# Side-chain replacements in a minibinder for 5-hydroxyisourate hydrolase

Target, bacterial 5-hydroxyisourate hydrolase: MKKFFAFVLVLFFSAAISAQKKELYQLSSHILDITTGKPAPDVVIRLEQLSENNTWSLVSRKTTDANGRVGDFLPYGEIRHQGTYKLVFETAPYFKRQQRDSFYPWIEVVFAISDNQHYHVPITVSPFGYATYKGN

Starting minibinder, 67 residues: SEEERRRRAVAKARRFLAEELRGRGGLKDPRRYREILEKVANIALNSEDEEEFLTEAGQILAAALAQ

The two are predicted to dock like this:
């Protein structure tokens, strides 16, 4: 009985933490190293917004956690976040720490936010290729 | 436990590969299958939802089949 109750509590706690972040922050990202199927921790991700004069302005700069994630871009409730954005994934130092050369100095993903829904914009990456997709 | 989580992840990865490879009759090389299975199991351990799992596991398999 105690083991079953503790297991259920852990599942509820994990789900509650994930739901709370999506209520507080509009944009998240994730990096998968496709050569291992494992997350890529300690990678800098810059969020930039396109200004009216067609220049990029830094919005925030964060680092992926042990699970390869950033969950706290664009806090809700300060200003509306509609606009054109890019995420800049600084992946070359990650590969260099593993003594692997990457073809990419960094990777940029440009996308638009057009409503108040949550956006998840991850990449999968190897030293020689990447993909992106719109998640949840 | 950690061991149980890993076992469930491997089982999920096996189910995914069985379904995706059904039209091909599986893979003939056991080492190649094992390598793909390990990567997909890692995704199962770290994915936050089913859509993320299917998308990223699919990318792993597509990359492996293109070689």
């Amino acid at each position: 009985m105690k083991k079953f109750f503790a297991f259920v509590l852990v599942l509820f706690f994990s789900a509650a933490i994930s739901a709370q972040k999506k209520e507080l922050y509009q944009l998240s990202s994730h990096i998968l190293d496709i050569t291992t199927g494992k997350p890529a921790p300690d990678v800098v991700i810059r969020l930039e917004q396109l200004s009216e004069n067609n220049t990029w302005s830094l919005v925030s700069r964060k680092t992926t956690d042990a699970n390869g994630r950033v969950g706290d871009f664009l806090p809700y409730g300060e200003i509306r976040h509609q606009g054109t954005y890019k995420l800049v994934f600084e992946t070359a130092p990650y590969f260099k720490r593993q003594q692997r050369d990457s073809f990419y100095p960094w990777i940029e993903v440009v996308f638009a936010i057009s409503d108040n829904q949550h956006y998840h914009v991850p990449i999968t990456v190897s030293p020689f290729g990447y993909a992106t997709y719109k998640g949840n | 436990s950690e061991e149980e989580r890993r076992r469930r992840a491997v089982a999920k990865a096996r189910r995914f590969l069985a379904e995706e490879l059904r039209g091909r009759g599986g893979l003939k090389d056991p080492r190649r299958y094992r390598e793909i299975l390990e990567k997909v199991a890692n995704i199962a351990l770290n994915s936050e939802d089913e859509e993320e799992f299917l998308t990223e596991a699919g990318q792993i398999l597509a990359a492996a089949l293109a070689q």

Binder helix 2 lay along the target segment from L32 to P39, while helix 3 met target H30, L32, I34, T124, Y133 and N136. Binder E48, in the connecting loop, and E52 formed salt bridges with target R69.

All structures and binding changes came from a structure prediction model's assessment of each interface, and none was measured. Each candidate carried replacements in the best binder so far, called the parent.

## K39 to N and E56 to T

With K to N at position 39 and E to T at position 56, the binder was predicted to grip the target far worse. In the parent, K39 hydrogen-bonded to the backbone of target T35, and E56 to target H30 and Y133. The candidate could not be placed confidently, and neither replacement could be blamed alone.

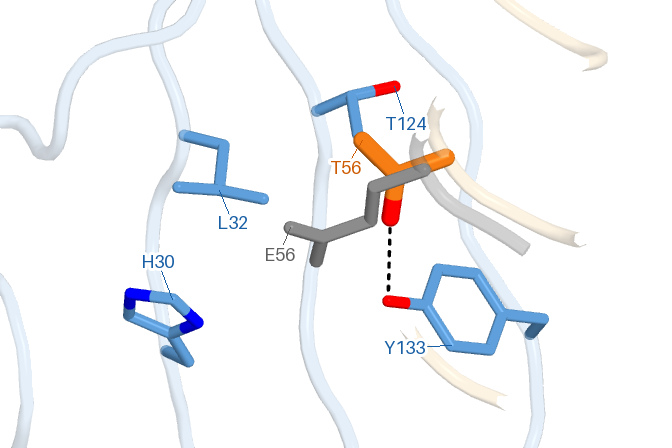
Binder E56 to T, with the old side chain gray, the new one orange, and target H30, L32, T124 and Y133 blue. These views use one predicted model apiece and draw its polar contacts as dashes; only those that persist from model to model count as bonds in the text.

## N42 to S and E51 to D

Predicted binding with N to S at position 42 and E to D at position 51 was weaker than for the parent. Binder N42 had hydrogen-bonded to the backbone of target T36, and binder E51 to target N136. Either shorter side chain may have fallen out of reach, but no reliable pose emerged to show this.

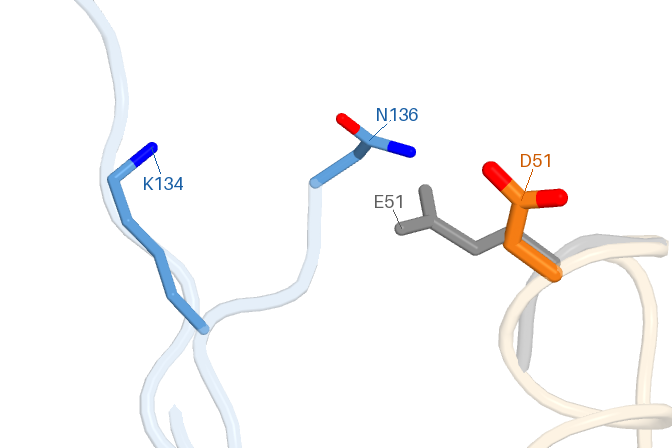
Binder E51 to D, overlaid on the parent's pose, with target K134 and N136.

## K39 to R

The candidate with K to R at position 39 behaved as a greatly improved binder in the model and became the parent. Like lysine, arginine hydrogen-bonded to the backbone of target T35 and rested against T35 and T36. Its broad guanidinium group may have suited this loop, although the unchanged contacts did not explain the gain.

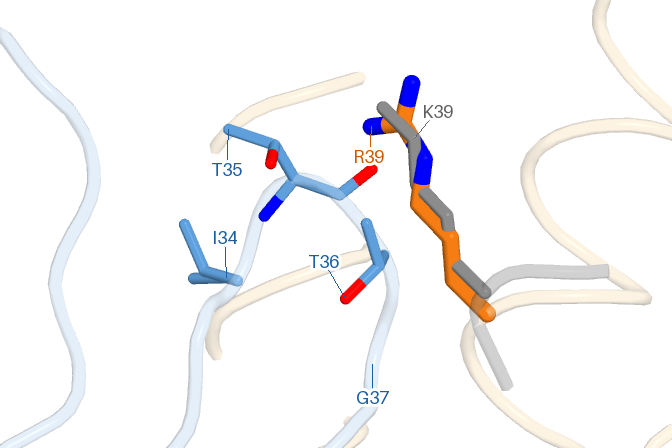
Binder K39 to R beside target I34, T35, T36 and G37.

## R5 to W

With R to W at position 5, the modelled grip was far worse. Binder R5, in helix 1, had made no steady target contact, yet the candidate lacked a dependable pose. Lost contacts offered no explanation; a bulky aromatic group might have disturbed the binder's own helices.

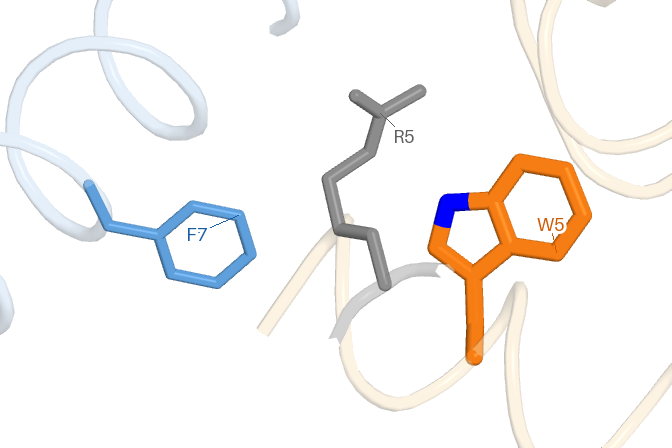
Binder R5 to W, overlaid on the parent's pose, with target F7.

## Q59 to S

Computed binding strength with Q to S at position 59 was lower than for the parent. Glutamine had reached from helix 3 to lie against target T124 and hydrogen-bond to it. Serine only grazed target I34 and was probably too short to span the gap.

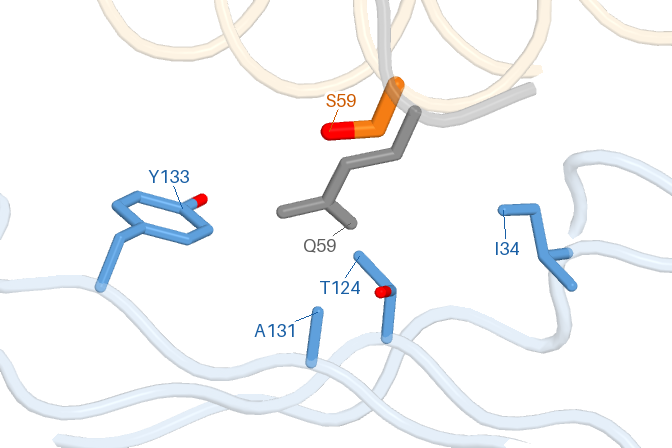
Binder Q59 to S with target I34, T124, A131 and Y133.

## E52 to R

The candidate with E to R at position 52 was modelled as a severely compromised binder. The parent's glutamate had formed a salt bridge with target R69. Reversing the charge probably turned attraction into repulsion, though the new arrangement was uncertain.

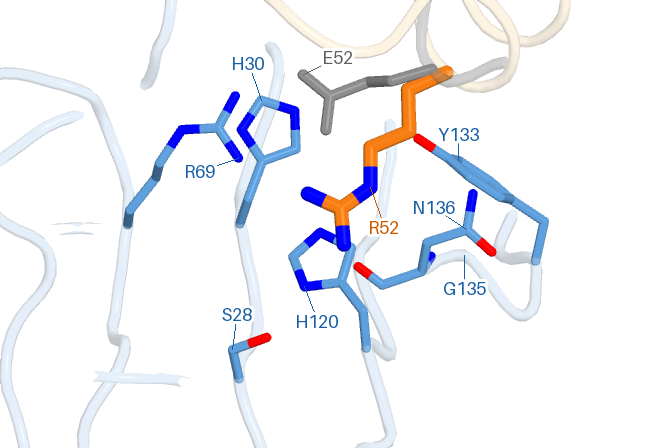
Binder E52 to R, overlaid on the parent's pose, with target residues including H30, R69 and H120.

## E56 to R

With E to R at position 56, the binder was expected to hold the target far less well. Glutamate had hydrogen-bonded to target H30 and Y133 while fitting against L32, T124 and Y133. No confident complex resulted, plausibly because arginine was longer and could not accept those hydrogen bonds.

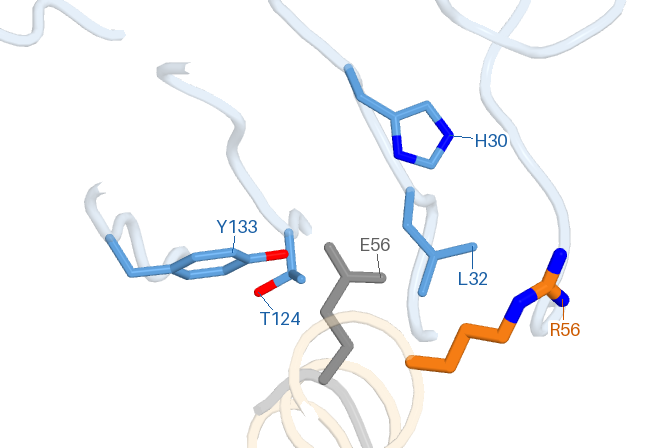
Binder E56 to R among target H30, L32, T124 and Y133.

## E56 to L

Predicted binding with E to L at position 56 fell far below that of the parent, and the candidate's placement was unresolved. Leucine offered nonpolar surface but no partner for the polar groups of target H30 and Y133, suggesting that packing alone was insufficient.

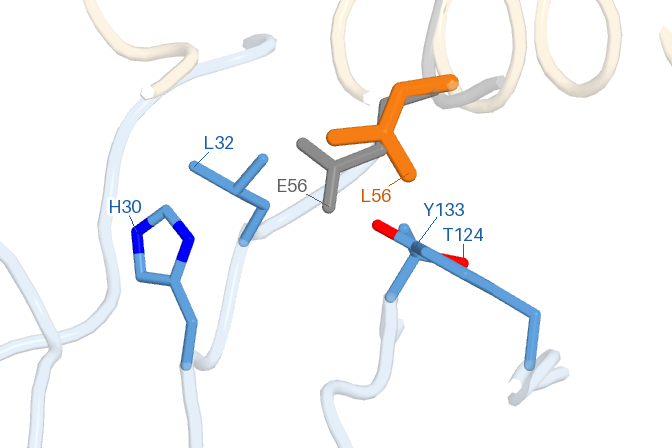
Binder E56 to L among target H30, L32, T124 and Y133.

## I43 to V

The candidate with I to V at position 43 was predicted to be an improved binder and was carried forward. Both residues sat against target L32 and G37, with a hydrogen bond between the binder backbone and that of G37. The contacts did not distinguish them, but the smaller valine may have let helix 2 settle more comfortably.

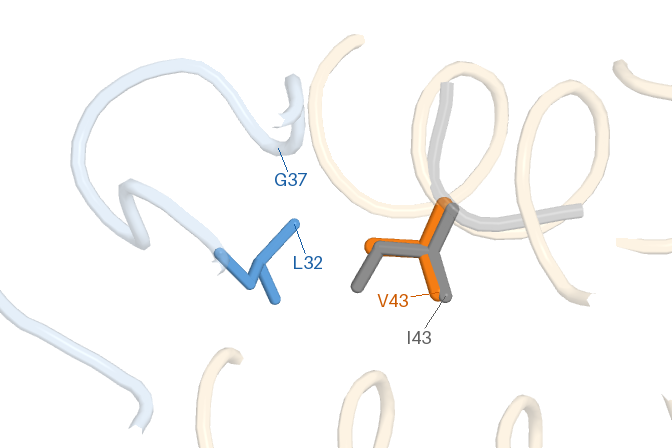
Binder I43 to V beside target L32 and G37.

## L54 to R and Q59 to H

With L to R at position 54 and Q to H at position 59, the binder gripped better in the prediction, and both replacements entered the parent. Histidine kept glutamine's hydrogen bond and packing with target T124 and added contact with A131 and Y133. Neither residue at binder position 54 touched the target steadily. The ring's wider contact was a plausible cause, but the replacements were not tested separately.

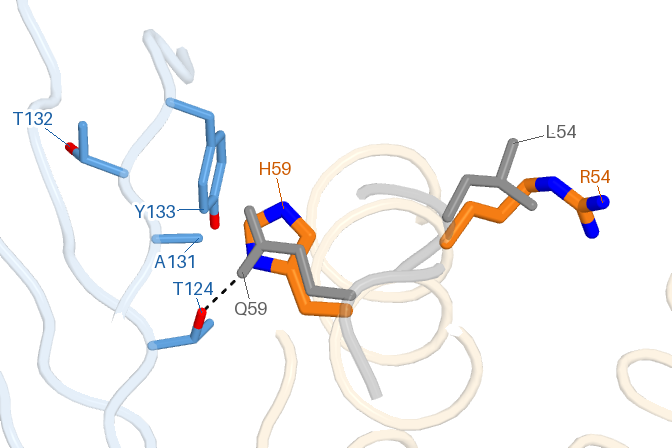
Binder Q59 to H and L54 to R with target T124, A131, T132 and Y133.

## E48 to W

Modelled binding strength with E to W at position 48 seemed level with the parent, which was retained. In that parent, the loop glutamate hydrogen-bonded to target S18 and formed a salt bridge with R69. Tryptophan instead leaned on target R69 and H120, so aromatic packing may have offset the lost polar interactions.

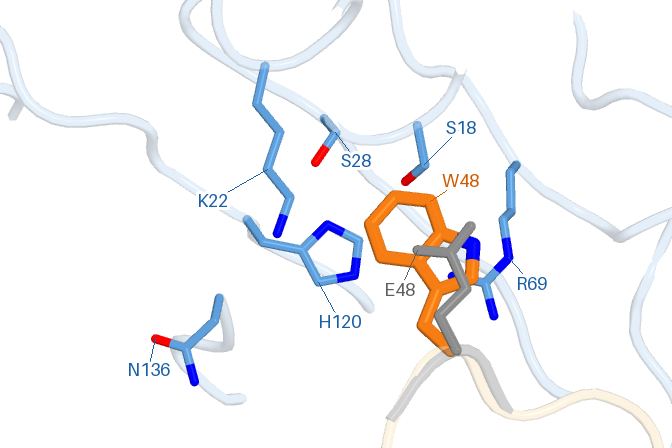
Binder E48 to W with target residues including S18, R69 and H120.

## R39 to E and E48 to G

The candidate with R to E at position 39 and E to G at position 48 behaved as a much poorer binder in the model, with no reliable pose. Glutamate could not donate arginine's hydrogen bond to the backbone of target T35. Glycine removed a salt-bridge partner for target R69 and may have loosened the binder loop. Either or both could have been responsible.

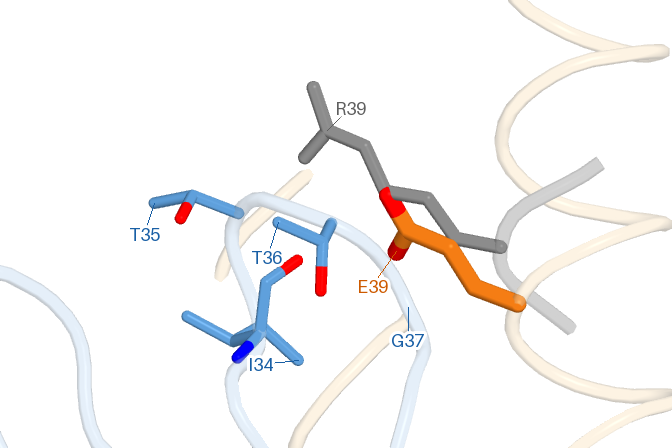
Binder R39 to E beside target I34, T35, T36 and G37.

## N42 to L and E56 to R

With N to L at position 42 and E to R at position 56, the predicted grip was far worse and the placement uncertain. Leucine could not reproduce asparagine's hydrogen bond to the backbone of target T36. However, arginine at binder position 56 had been very damaging alone, so leucine's share was unknown.

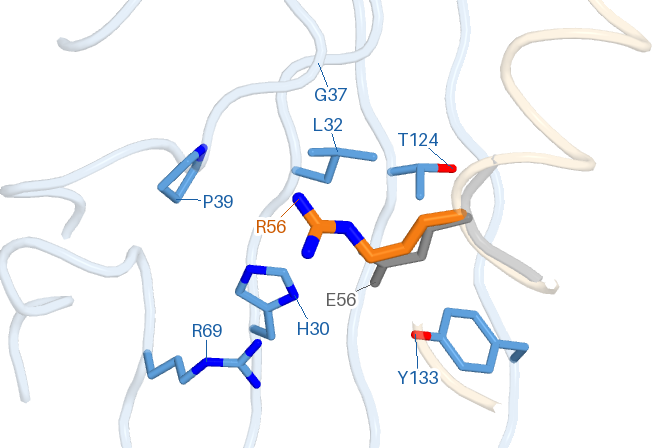
Binder E56 to R, overlaid on the parent's pose, with target residues including H30, L32, T124 and Y133.

## E56 to L in the updated parent

Computed binding with E to L at position 56 was weaker than for the updated parent. This time the complex was interpretable: leucine touched target L32 and Y133, and binder I60 gained contact with target L32. That packing apparently did not repay the loss of hydrogen bonds to target H30 and Y133 and of contact with T124.

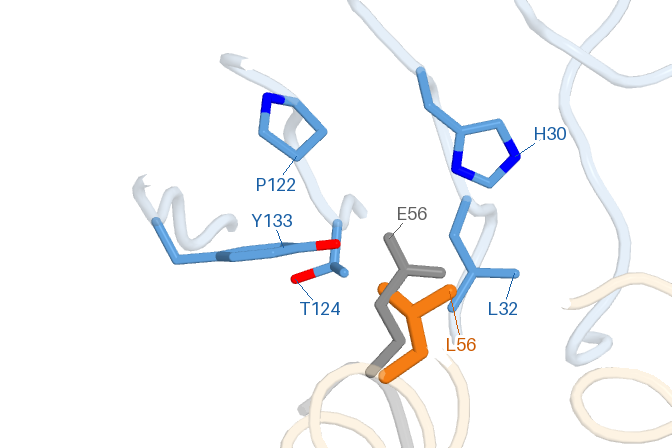
Binder E56 to L among target H30, L32, P122, T124 and Y133.

## R39 to L

The candidate with R to L at position 39 was modelled as a binder equivalent to the parent and was not adopted. Leucine gave up the hydrogen bond to target T35, and its packing shifted from target T35 and T36 to T36 and G37. That bond therefore appeared dispensable in this background.

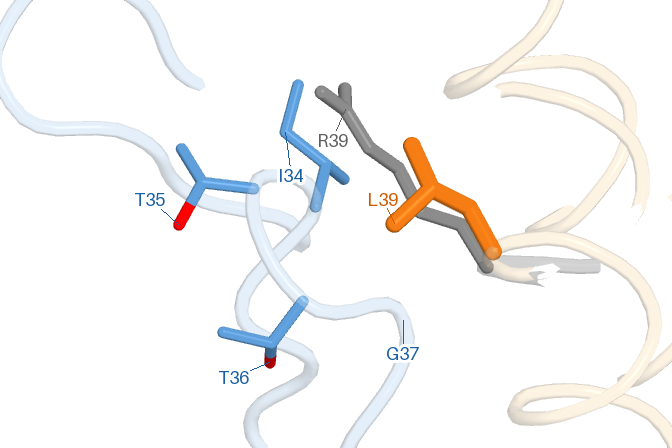
Binder R39 to L beside target I34, T35, T36 and G37.

## R39 to Q

With R to Q at position 39, the binder was predicted to grip about the same, and arginine stayed. Glutamine preserved the hydrogen bond to the backbone of target T35 and the contact with T35 and T36, suggesting that positive charge was not required.

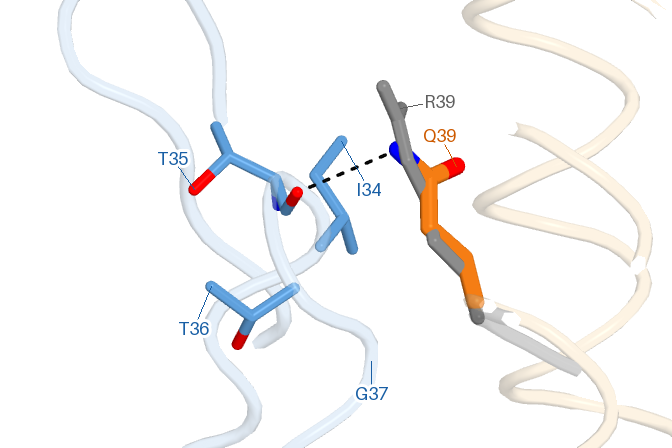
Binder R39 to Q beside target I34, T35, T36 and G37.

## T55 to L

Expected binding strength with T to L at position 55 was lower than for the parent. Both side chains lay against target Y133, so the contacts left the decline unexplained. The larger leucine may have fitted less well beside the ring.

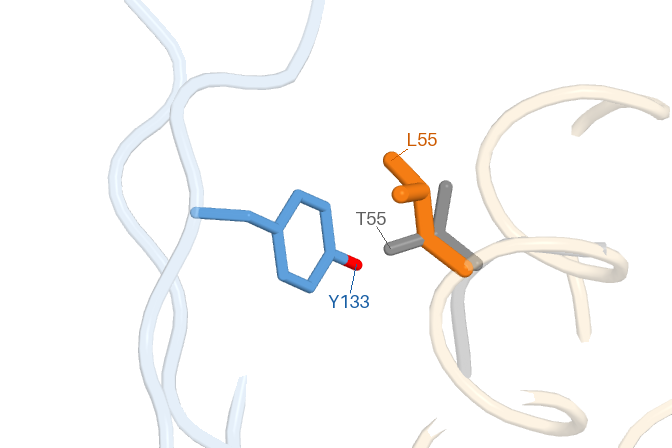
Binder T55 to L beside target Y133.

## The resulting design

Best sequence of the series: SEEERRRRAVAKARRFLAEELRGRGGLKDPRRYREILERVANVALNSEDEEEFRTEAGHILAAALAQ

This binder carried K to R at position 39, I to V at position 43, L to R at position 54 and Q to H at position 59. It was predicted to bind far better than the start, with a confidently modelled interface. Here binder R5 touched target F7, a possible clue to the earlier sensitivity of position 5.

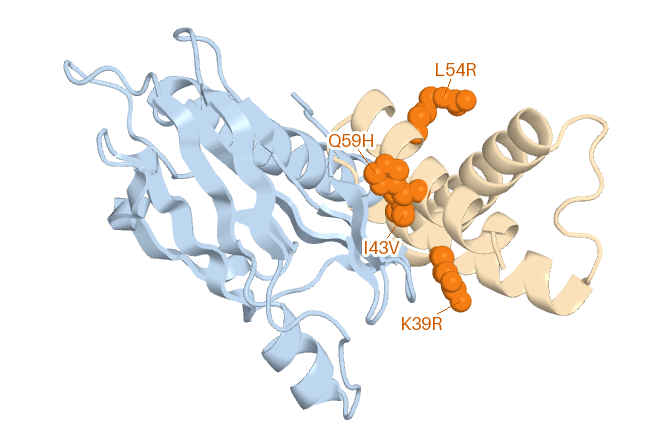
The whole final complex, with the target pale blue, the binder pale orange and side chains differing from the start as orange spheres.

## What the predictions favored

On helix 3, the predictions favored glutamate at position 56, hydrogen-bonded to target H30 and Y133, and at position 52, paired with target R69. Position 59 suited a polar side chain long enough to reach target T124; histidine, introduced alongside binder R54, fared best. Position 55 preferred the compact threonine against target Y133.

On helix 2, they favored a small branched valine at position 43 against target L32 and G37. Arginine clearly outperformed lysine at position 39, although leucine and glutamine matched it in a later parent. Loop position 48 accepted either glutamate or tryptophan beside target R69. The hydrogen-bonding binder residues N42 and E51 seemed worth keeping, though they were changed only in paired replacements.

The changes to avoid were charge reversal at binder positions 52 and 56, leucine at 55 or 56, serine at 59 and tryptophan at 5.